The binder covered a largely helical surface of its target, a core-binding (CB) domain-containing protein. A hydrophobic strip of leucine, isoleucine and phenylalanine side chains ran along this surface, bordered by polar and mostly basic residues. All structures and binding outcomes described here were computed rather than measured.

Target sequence: MGVYKDTERGTWFVELRYKNVYGESKKKKKRGFKKQSDAKKWEVKFLNSLYSDPEITFENLYVKYHEDLKTRCKLNTLIRRESVFKNNILPYFSDIKIKNITPLMIRNWQNKMIEKKFSQSYLSILHRNLSSFLILLKILSFKRKSLLYCRKHRQ

Starting binder sequence: DPHFSEEVAEELKPLLREAIRLLNSPSSSENEKRIYELVDEVFDIMEENNISDADLEFVIYEVLSE

A model of the two together, with the target as the first chain:
């Protein structure tokens, strides 16, 4: 949870930390909420906008899931995943909207990776990392739609 | 290396294989309904075993490695 009280002003603020595609630490800070509940709502909306926003980019979703991984994986696994994405995936996809990623774009990326003369084993690792991430995003999209349906019917 | 048992991963894999197959198939209302059912079952198992979205990605990665 990243909601804190500003005791000098009697307001609440949200502060979130994440790493960008290059491993650089970034912050998101939003001040001036009169109620704690308003800050919590904004935090939830901000975190959820990564899935609901049709304009969301590959980089924004990668950063969100990378933050989740920091607490759940061994350091060596995390370092290898960061290297794969930072060096060979994110430069080609980071500012592309998820909705606009096509099979042709993925094929073009594969051809560029082959031109780098990587081993067949490493090419498979690159393809698996991109594919597993994209499949996860599709599955989460179905889950979010299901959760929204359940909320409406439980009232 | 995920925090959950190999037994749970083996329970998830058949559901994920079918969901992935349907995600790669032409879209239809029947296929989407089946994907919703599979996804609901996957998340029931995840909740029961305290498995995260990131942990799920590792199981997907393993399925793709087959």
């Amino acid at each position: 949870m990243g909601v804190y009280k500003d005791t000098e002003r009697g307001t609440w603020f949200v502060e979130l930390r994440y790493k960008n595609v290059y491993g650089e630490s970034k912050k998101k800070k939003k001040r001036g909420f009169k109620k704690q509940s308003d800050a919590k709502k904004w935090e939830v909306k901000f975190l959820n906008s990564l899935y609901s926003d049709p304009e969301i980019t590959f980089e924004n979703l990668y950063v969100k899931y990378h933050e989740d991984l920091k607490t759940r994986c061994k350091l060596n696994t995390l370092i290898r995943r960061e290297s794969v994405f930072k060096n060979n995936i994110l430069p080609y996809f980071s500012d592309i909207k998820i909705k606009n990623i096509t099979p042709l774009m993925i094929r073009n990326w594969q051809n560029k990776m082959i031109e780098k003369k990587f081993s067949q084993s490493y090419l498979s690792i690159l393809h698996r990392n991109l594919s597993s991430f994209l499949i996860l995003l599709k599955i989460l999209s179905f889950k979010r739609k299901s959760l929204l349906y359940c909320r409406k019917h439980r009232q | 290396d995920p925090h959950f048992s190999e037994e749970v991963a083996e329970e998830l894999k058949p559901l994920l294989r079918e969901a992935i197959r349907l995600l790669n198939s032409p879209s239809s209302s029947e296929n989407e309904k089946r994907i919703y059912e599979l996804v609901d079952e996957v998340f029931d198992i995840m909740e029961e075993n305290n498995i995260s979205d990131a942990d799920l990605e590792f199981v997907i990665y393993e399925v793709l490695s087959e």

Helix 3 of the binder lay across the target from L69 and R72 to the helix bearing R128, S132, I135 and L136. Binder helices 1 and 2 covered the adjoining stretch, around target I139 and F142. Each variant carried substitutions in the working design, the best binder up to that point, and was compared with it.

The L56H variant was evaluated, and the predicted effect was strongly detrimental. Binder L56, in helix 3, had packed against target L136, whereas the histidine variant could not be placed on the target with confidence. A polar imidazole was probably a poor substitute in this leucine-to-leucine contact.

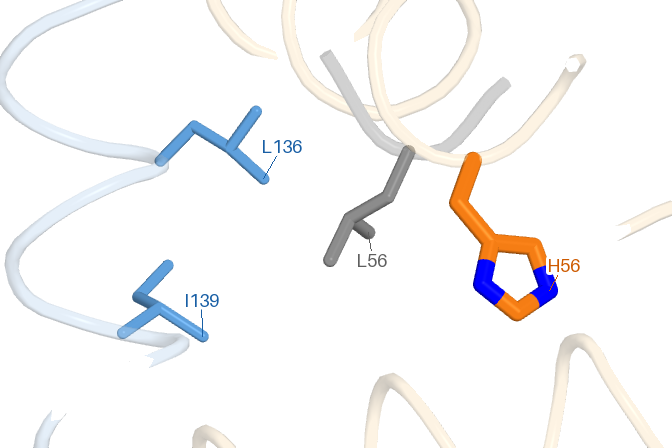
L56H laid onto the earlier pose near target L136 and I139, with the old side chain in gray, the new in orange and target residues in blue. Only one of the repeated predictions is pictured each time, with dashes for its possible hydrogen bonds; some don't hold up in repeat predictions, and the text doesn't count them.

For D1E/I35D, predicted binding worsened sharply. The binder's N-terminal D1 had touched target K74, and I35 in helix 2 had rested on target F142. No reliable complex emerged. Replacing a hydrophobic partner of phenylalanine with a carboxylate seemed the harsher change, although neither substitution was isolated.

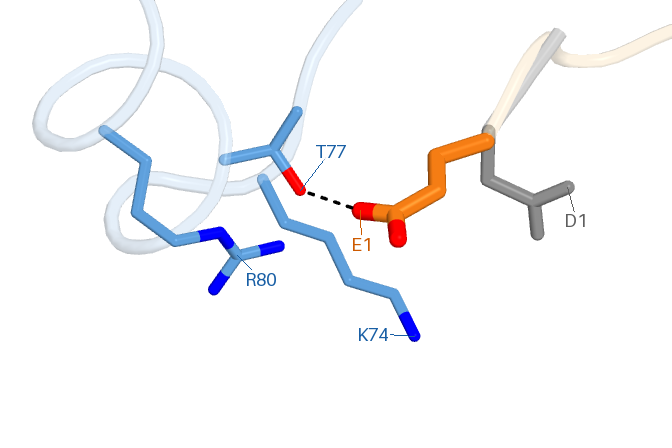
D1E with target K74, T77 and R80.

With A54Q/I60V, predicted affinity fell far below that of the working design. Both positions lay in helix 3. Glutamine kept the alanine's contact with target L69, reached Y65 and hydrogen-bonded to D68, while valine retained target S132 and I135 but lost L136. The added contacts evidently did not compensate for a shortened hydrophobic side chain, crowding at position 54, or both.

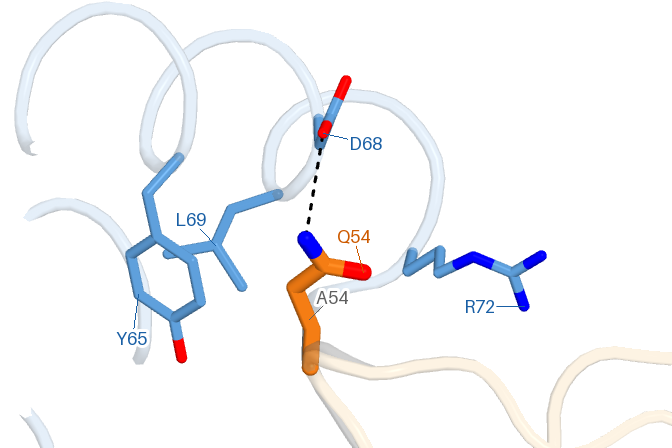
A54Q with target Y65, D68, L69 and R72.

L23V/F43H was expected to lower affinity. In helix 1, the smaller valine still met target K138 but no longer F142. In helix 2, histidine kept the phenylalanine's contact with target K143 but lost L140. Each substitution thus gave up a nonpolar partner, which plausibly outweighed the hydrogen bonds gained elsewhere.

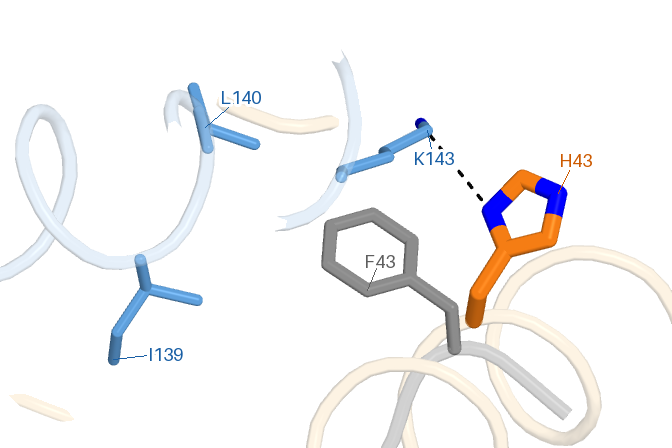
F43H with target I139, L140 and K143.

With D1E/I60V, the binder was modelled to grip the target less well. E1 made no lasting contact in place of that with target K74, and V60 again fell short of target L136. The loss was smaller than for A54Q/I60V, suggesting that the glutamine had contributed to that earlier decline.

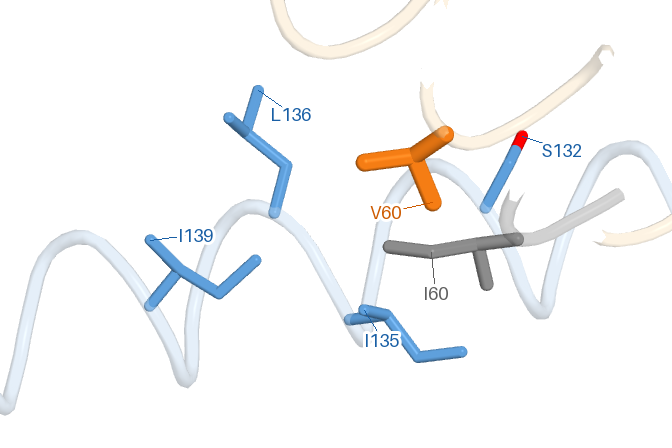
I60V with target S132, I135, L136 and I139.

The L16Q/I60F variant was predicted to be a much weaker binder than the working design. Binder L16 had only grazed target I139, while I60 had fitted against target S132, I135 and L136. The variant had no dependable bound arrangement. The phenyl ring may have been too bulky, or glutamine may have disturbed the binder's own hydrophobic packing.

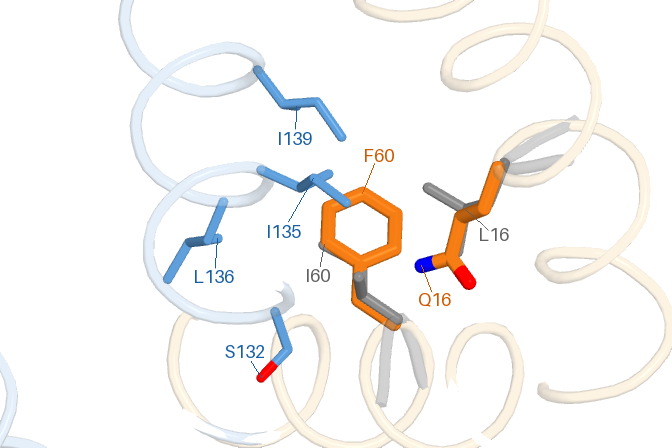
L16Q/I60F laid onto the earlier pose near target S132, I135, L136 and I139.

Evaluation of Y36G/E57L returned a detrimental prediction. Y36, in helix 2, had covered target F142, K145 and S146, whereas glycine scarcely reached F142. In helix 3, L57 retained packing on target S132 and L136 but lost F133 and the glutamate's salt bridge to R81. Leaving that arginine without its partner was a plausible cost, inseparable here from the effect of the glycine.

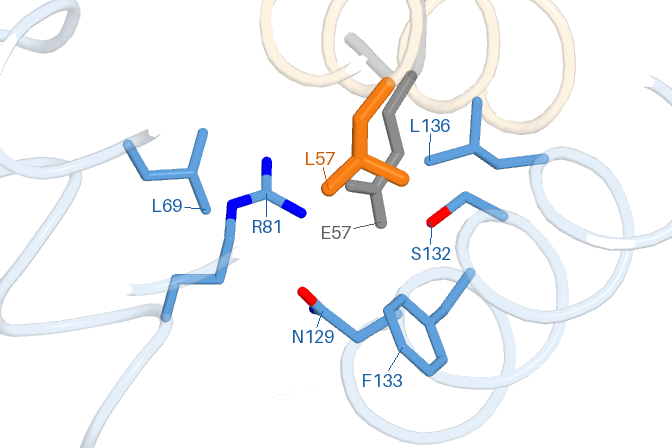
E57L with target L69, R81, N129, S132, F133 and L136.

For D1S/E32D, predicted binding held about steady. S1 gave up target K74 and only brushed R72, while D32 in helix 2 packed on target F142, which the glutamate had hardly reached. The N-terminal contact therefore appeared dispensable, pointing toward I35D and I60V as the likelier liabilities in the variants containing D1E.

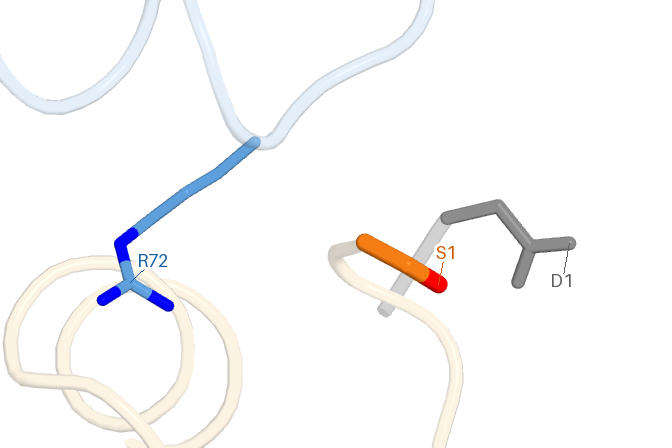
D1S near target R72, with the old binder laid onto the new pose.

After I20L, computed affinity was lower than in the working design. Leucine in helix 1 packed on target I135 just as isoleucine had, although binder F58 lost its distant contact with target C73. The local contacts did not explain the decline, which may have reflected the different branching of the side chain.

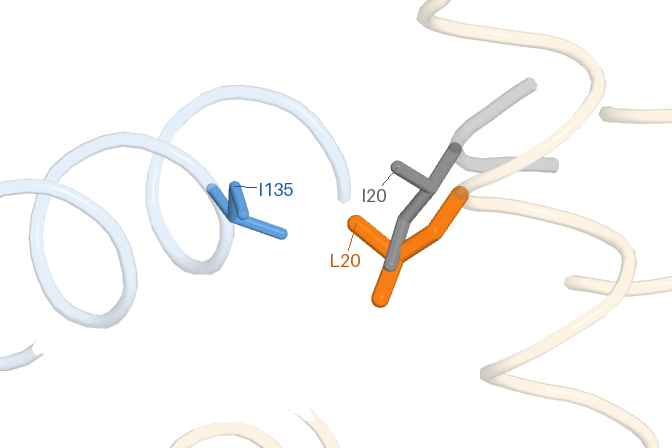
I20L with target I135.

V39K was expected to reduce affinity greatly. The helix 2 valine had packed on target I139 and K143. Lysine kept I139, lost K143, reached F142 and hydrogen-bonded to the backbone of target K138. That bond probably could not repay the cost of placing a positive charge on a hydrophobic patch flanked by lysines.

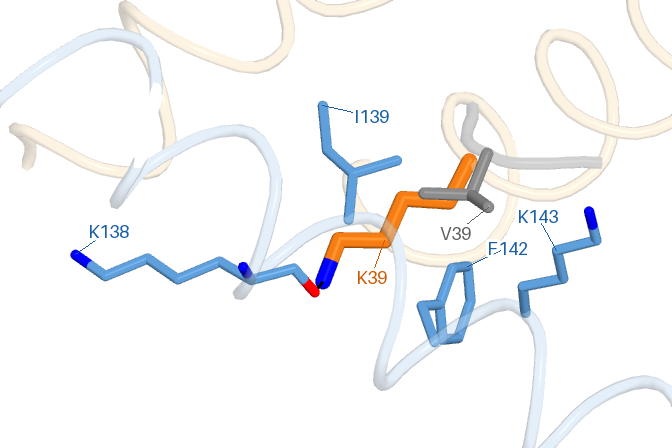
V39K with target K138, I139, F142 and K143.

With L64P, the modelled grip on the target was about the same. L64, near the end of helix 3, had touched target R128, S131, S132 and I135, and proline maintained none of these contacts. R128 also exchanged its hydrogen bond with binder S65 for one with the backbone of binder Y61. Despite its many neighbours, the leucine appeared to contribute little, and a helix-breaking residue may have been tolerable so near the terminus.

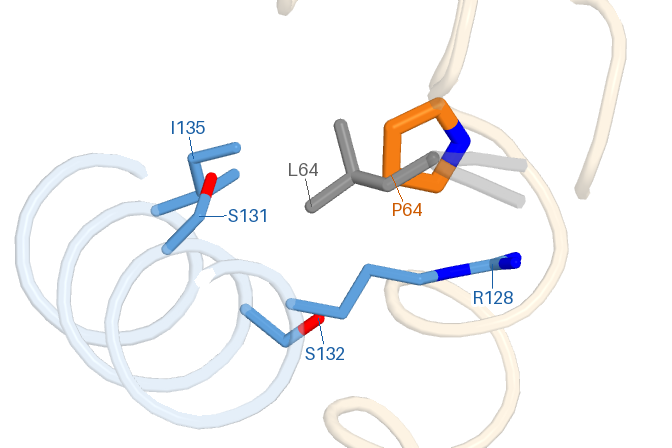
L64P with target R128, S131, S132 and I135.

The Y61F/S65G variant was essentially no different from the working design in predicted binding. F61 preserved the tyrosine's packing on target R128, N129 and S132, and its backbone hydrogen-bonded to R128. G65 lost the serine's hydrogen bond to that arginine and most of the contact. Neither hydroxyl seemed necessary at this end of helix 3.

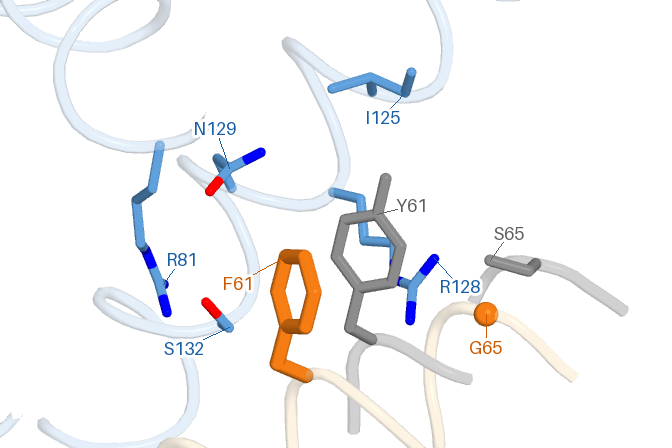
Y61F/S65G with target R81, I125, R128, N129 and S132.

Y36L/L64H was assessed as strongly detrimental to predicted binding. It replaced the tyrosine over target F142, K145 and S146 and the leucine beside target S131 and I135, and no credible complex was obtained. Because proline had been tolerated at position 64, lost leucine contacts alone were an unlikely explanation. Either new side chain may have fitted poorly.

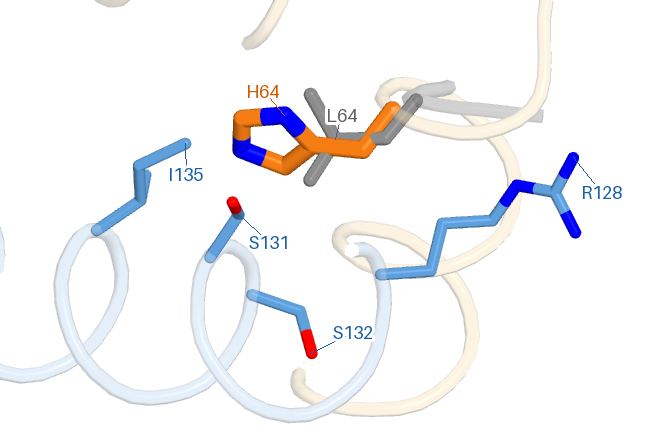
L64H laid onto the earlier pose near target R128, S131, S132 and I135.

For Y36G/L56R, computed binding deteriorated severely. The variant removed the ring over target F142 and put a charged side chain at the position facing target L136, leaving the bound arrangement uncertain. Y36G had still allowed a complex when paired with E57L, and L56H alone had not, so suspicion fell mainly on the arginine.

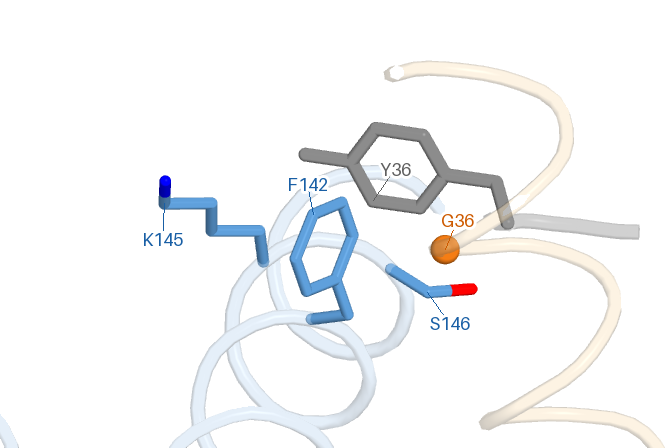
Y36G laid onto the earlier pose near target F142, K145 and S146.

With Y36E/L64Y, predicted affinity dropped below that of the working design. E36 retained only target F142, and Y64 only target S131. Binder L23 and V39 also lost target F142 and K143, respectively, although binder D53 gained a salt bridge to K143. The pair may have loosened neighbouring packing, but their shares could not be separated.

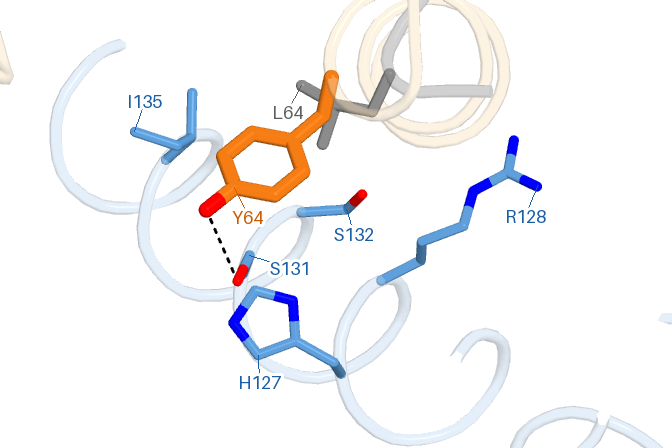
L64Y with target H127, R128, S131, S132 and I135.

A54G was expected to raise affinity. Removing the methyl group ended the contact with target L69, but the glycine backbone hydrogen-bonded to target D68, as did binder S52 in the preceding loop. The absence of a side chain probably let the start of helix 3 approach the target more closely, consistent with the poor result for the variant bearing glutamine here. This variant became the working design.

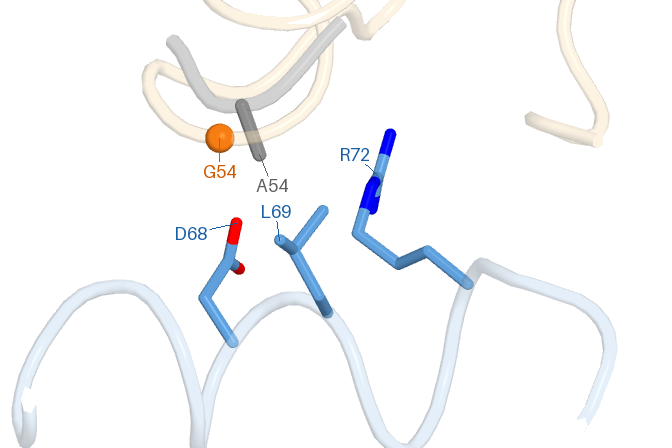
A54G with target D68, L69 and R72.

With N50D/D55E, the binder was predicted to grip the target better. In the working design, the backbone of loop residue N50 hydrogen-bonded to target R72. Aspartate kept this bond and added a salt bridge, while E55 in helix 3 preserved the packing and salt bridge that D55 had made with the same arginine. Additional negative charge around R72 was a plausible source of the gain, although neither change was tested alone. Both were carried forward.

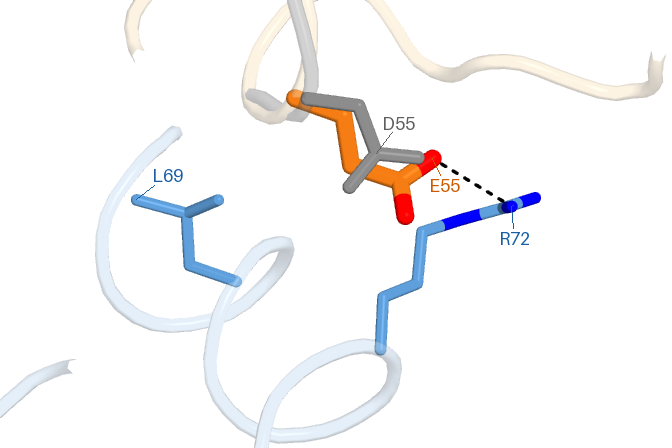
D55E with target L69 and R72.

The G54N variant was predicted to bind far more weakly than the working design. Asparagine restored packing on target L69 but lost the backbone hydrogen bond to target D68. Binder D50 also lost its backbone bond to target R72, and contacts with target F142 and S146 thinned. As with glutamine, a side chain here apparently hindered close approach, so glycine was retained.

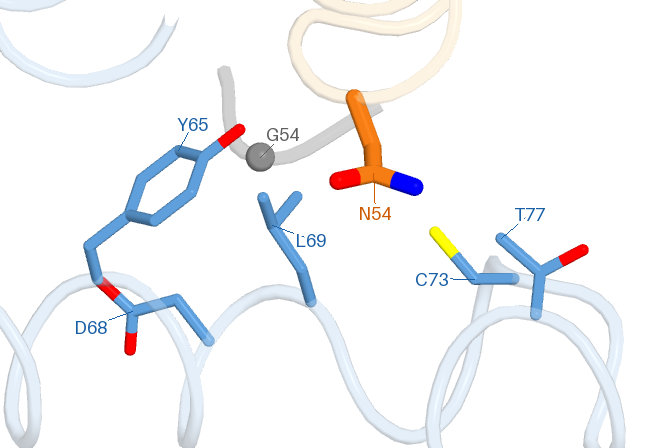
G54N with target Y65, D68, L69, C73 and T77.

Y36R/F58L was evaluated, and the predicted effect was beneficial. R36 kept target F142 but lost K145 and S146, while L58 in helix 3 kept target L69 but lost C73 and T77. Binder V39 and D40 lost contacts with target K143, and D40 its hydrogen bond to S146. These losses did not explain the gain, which could not be assigned to either substitution, but they suggested that neither aromatic ring was essential. Both substitutions were kept.

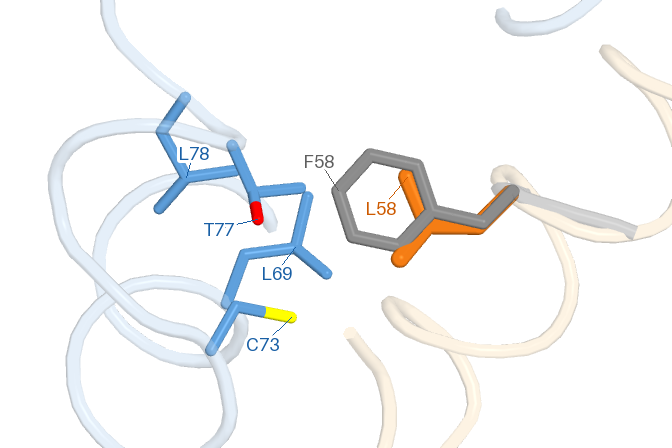
F58L with target L69, C73, T77 and L78.

The best design overall combined Y36R/N50D/A54G/D55E/F58L. It was predicted to bind far better than the starting design, with a confidently modelled interface.

Final binder sequence: DPHFSEEVAEELKPLLREAIRLLNSPSSSENEKRIRELVDEVFDIMEENDISDGELELVIYEVLSE

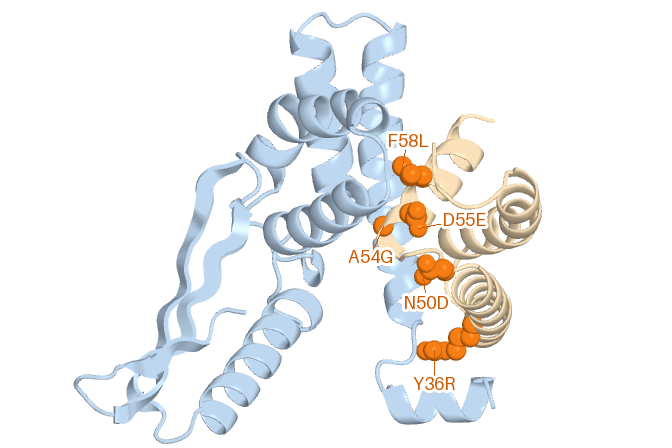
The whole final complex, with the target in pale blue, the binder in pale orange and side chains that differ from the start as orange spheres.

Overall, the predictions favored closely fitting hydrophobic side chains along the target strip from I135 to F142. Binder L56 against target L136, V39 against I139 and I20 against I135 had the clearest support, each from a single substitution. Paired changes pointed the same way for binder L23, I35, F43 and I60. Around the strip, the predictions favored glycine at binder position 54 beside target D68, acidic residues at positions 50 and 55 around target R72 and, less certainly, E57 opposite target R81.

The binder's termini were more permissive, though histidine and tyrosine at position 64 appeared only in variants predicted to be weaker. Arginine at position 36 and leucine at 58 were supported only as a pair. The changes to avoid, by these predictions, were polar or charged side chains on the hydrophobic strip, altered size or branching at binder positions 20 and 60, and added bulk at position 54, even when such changes offered a new hydrogen bond.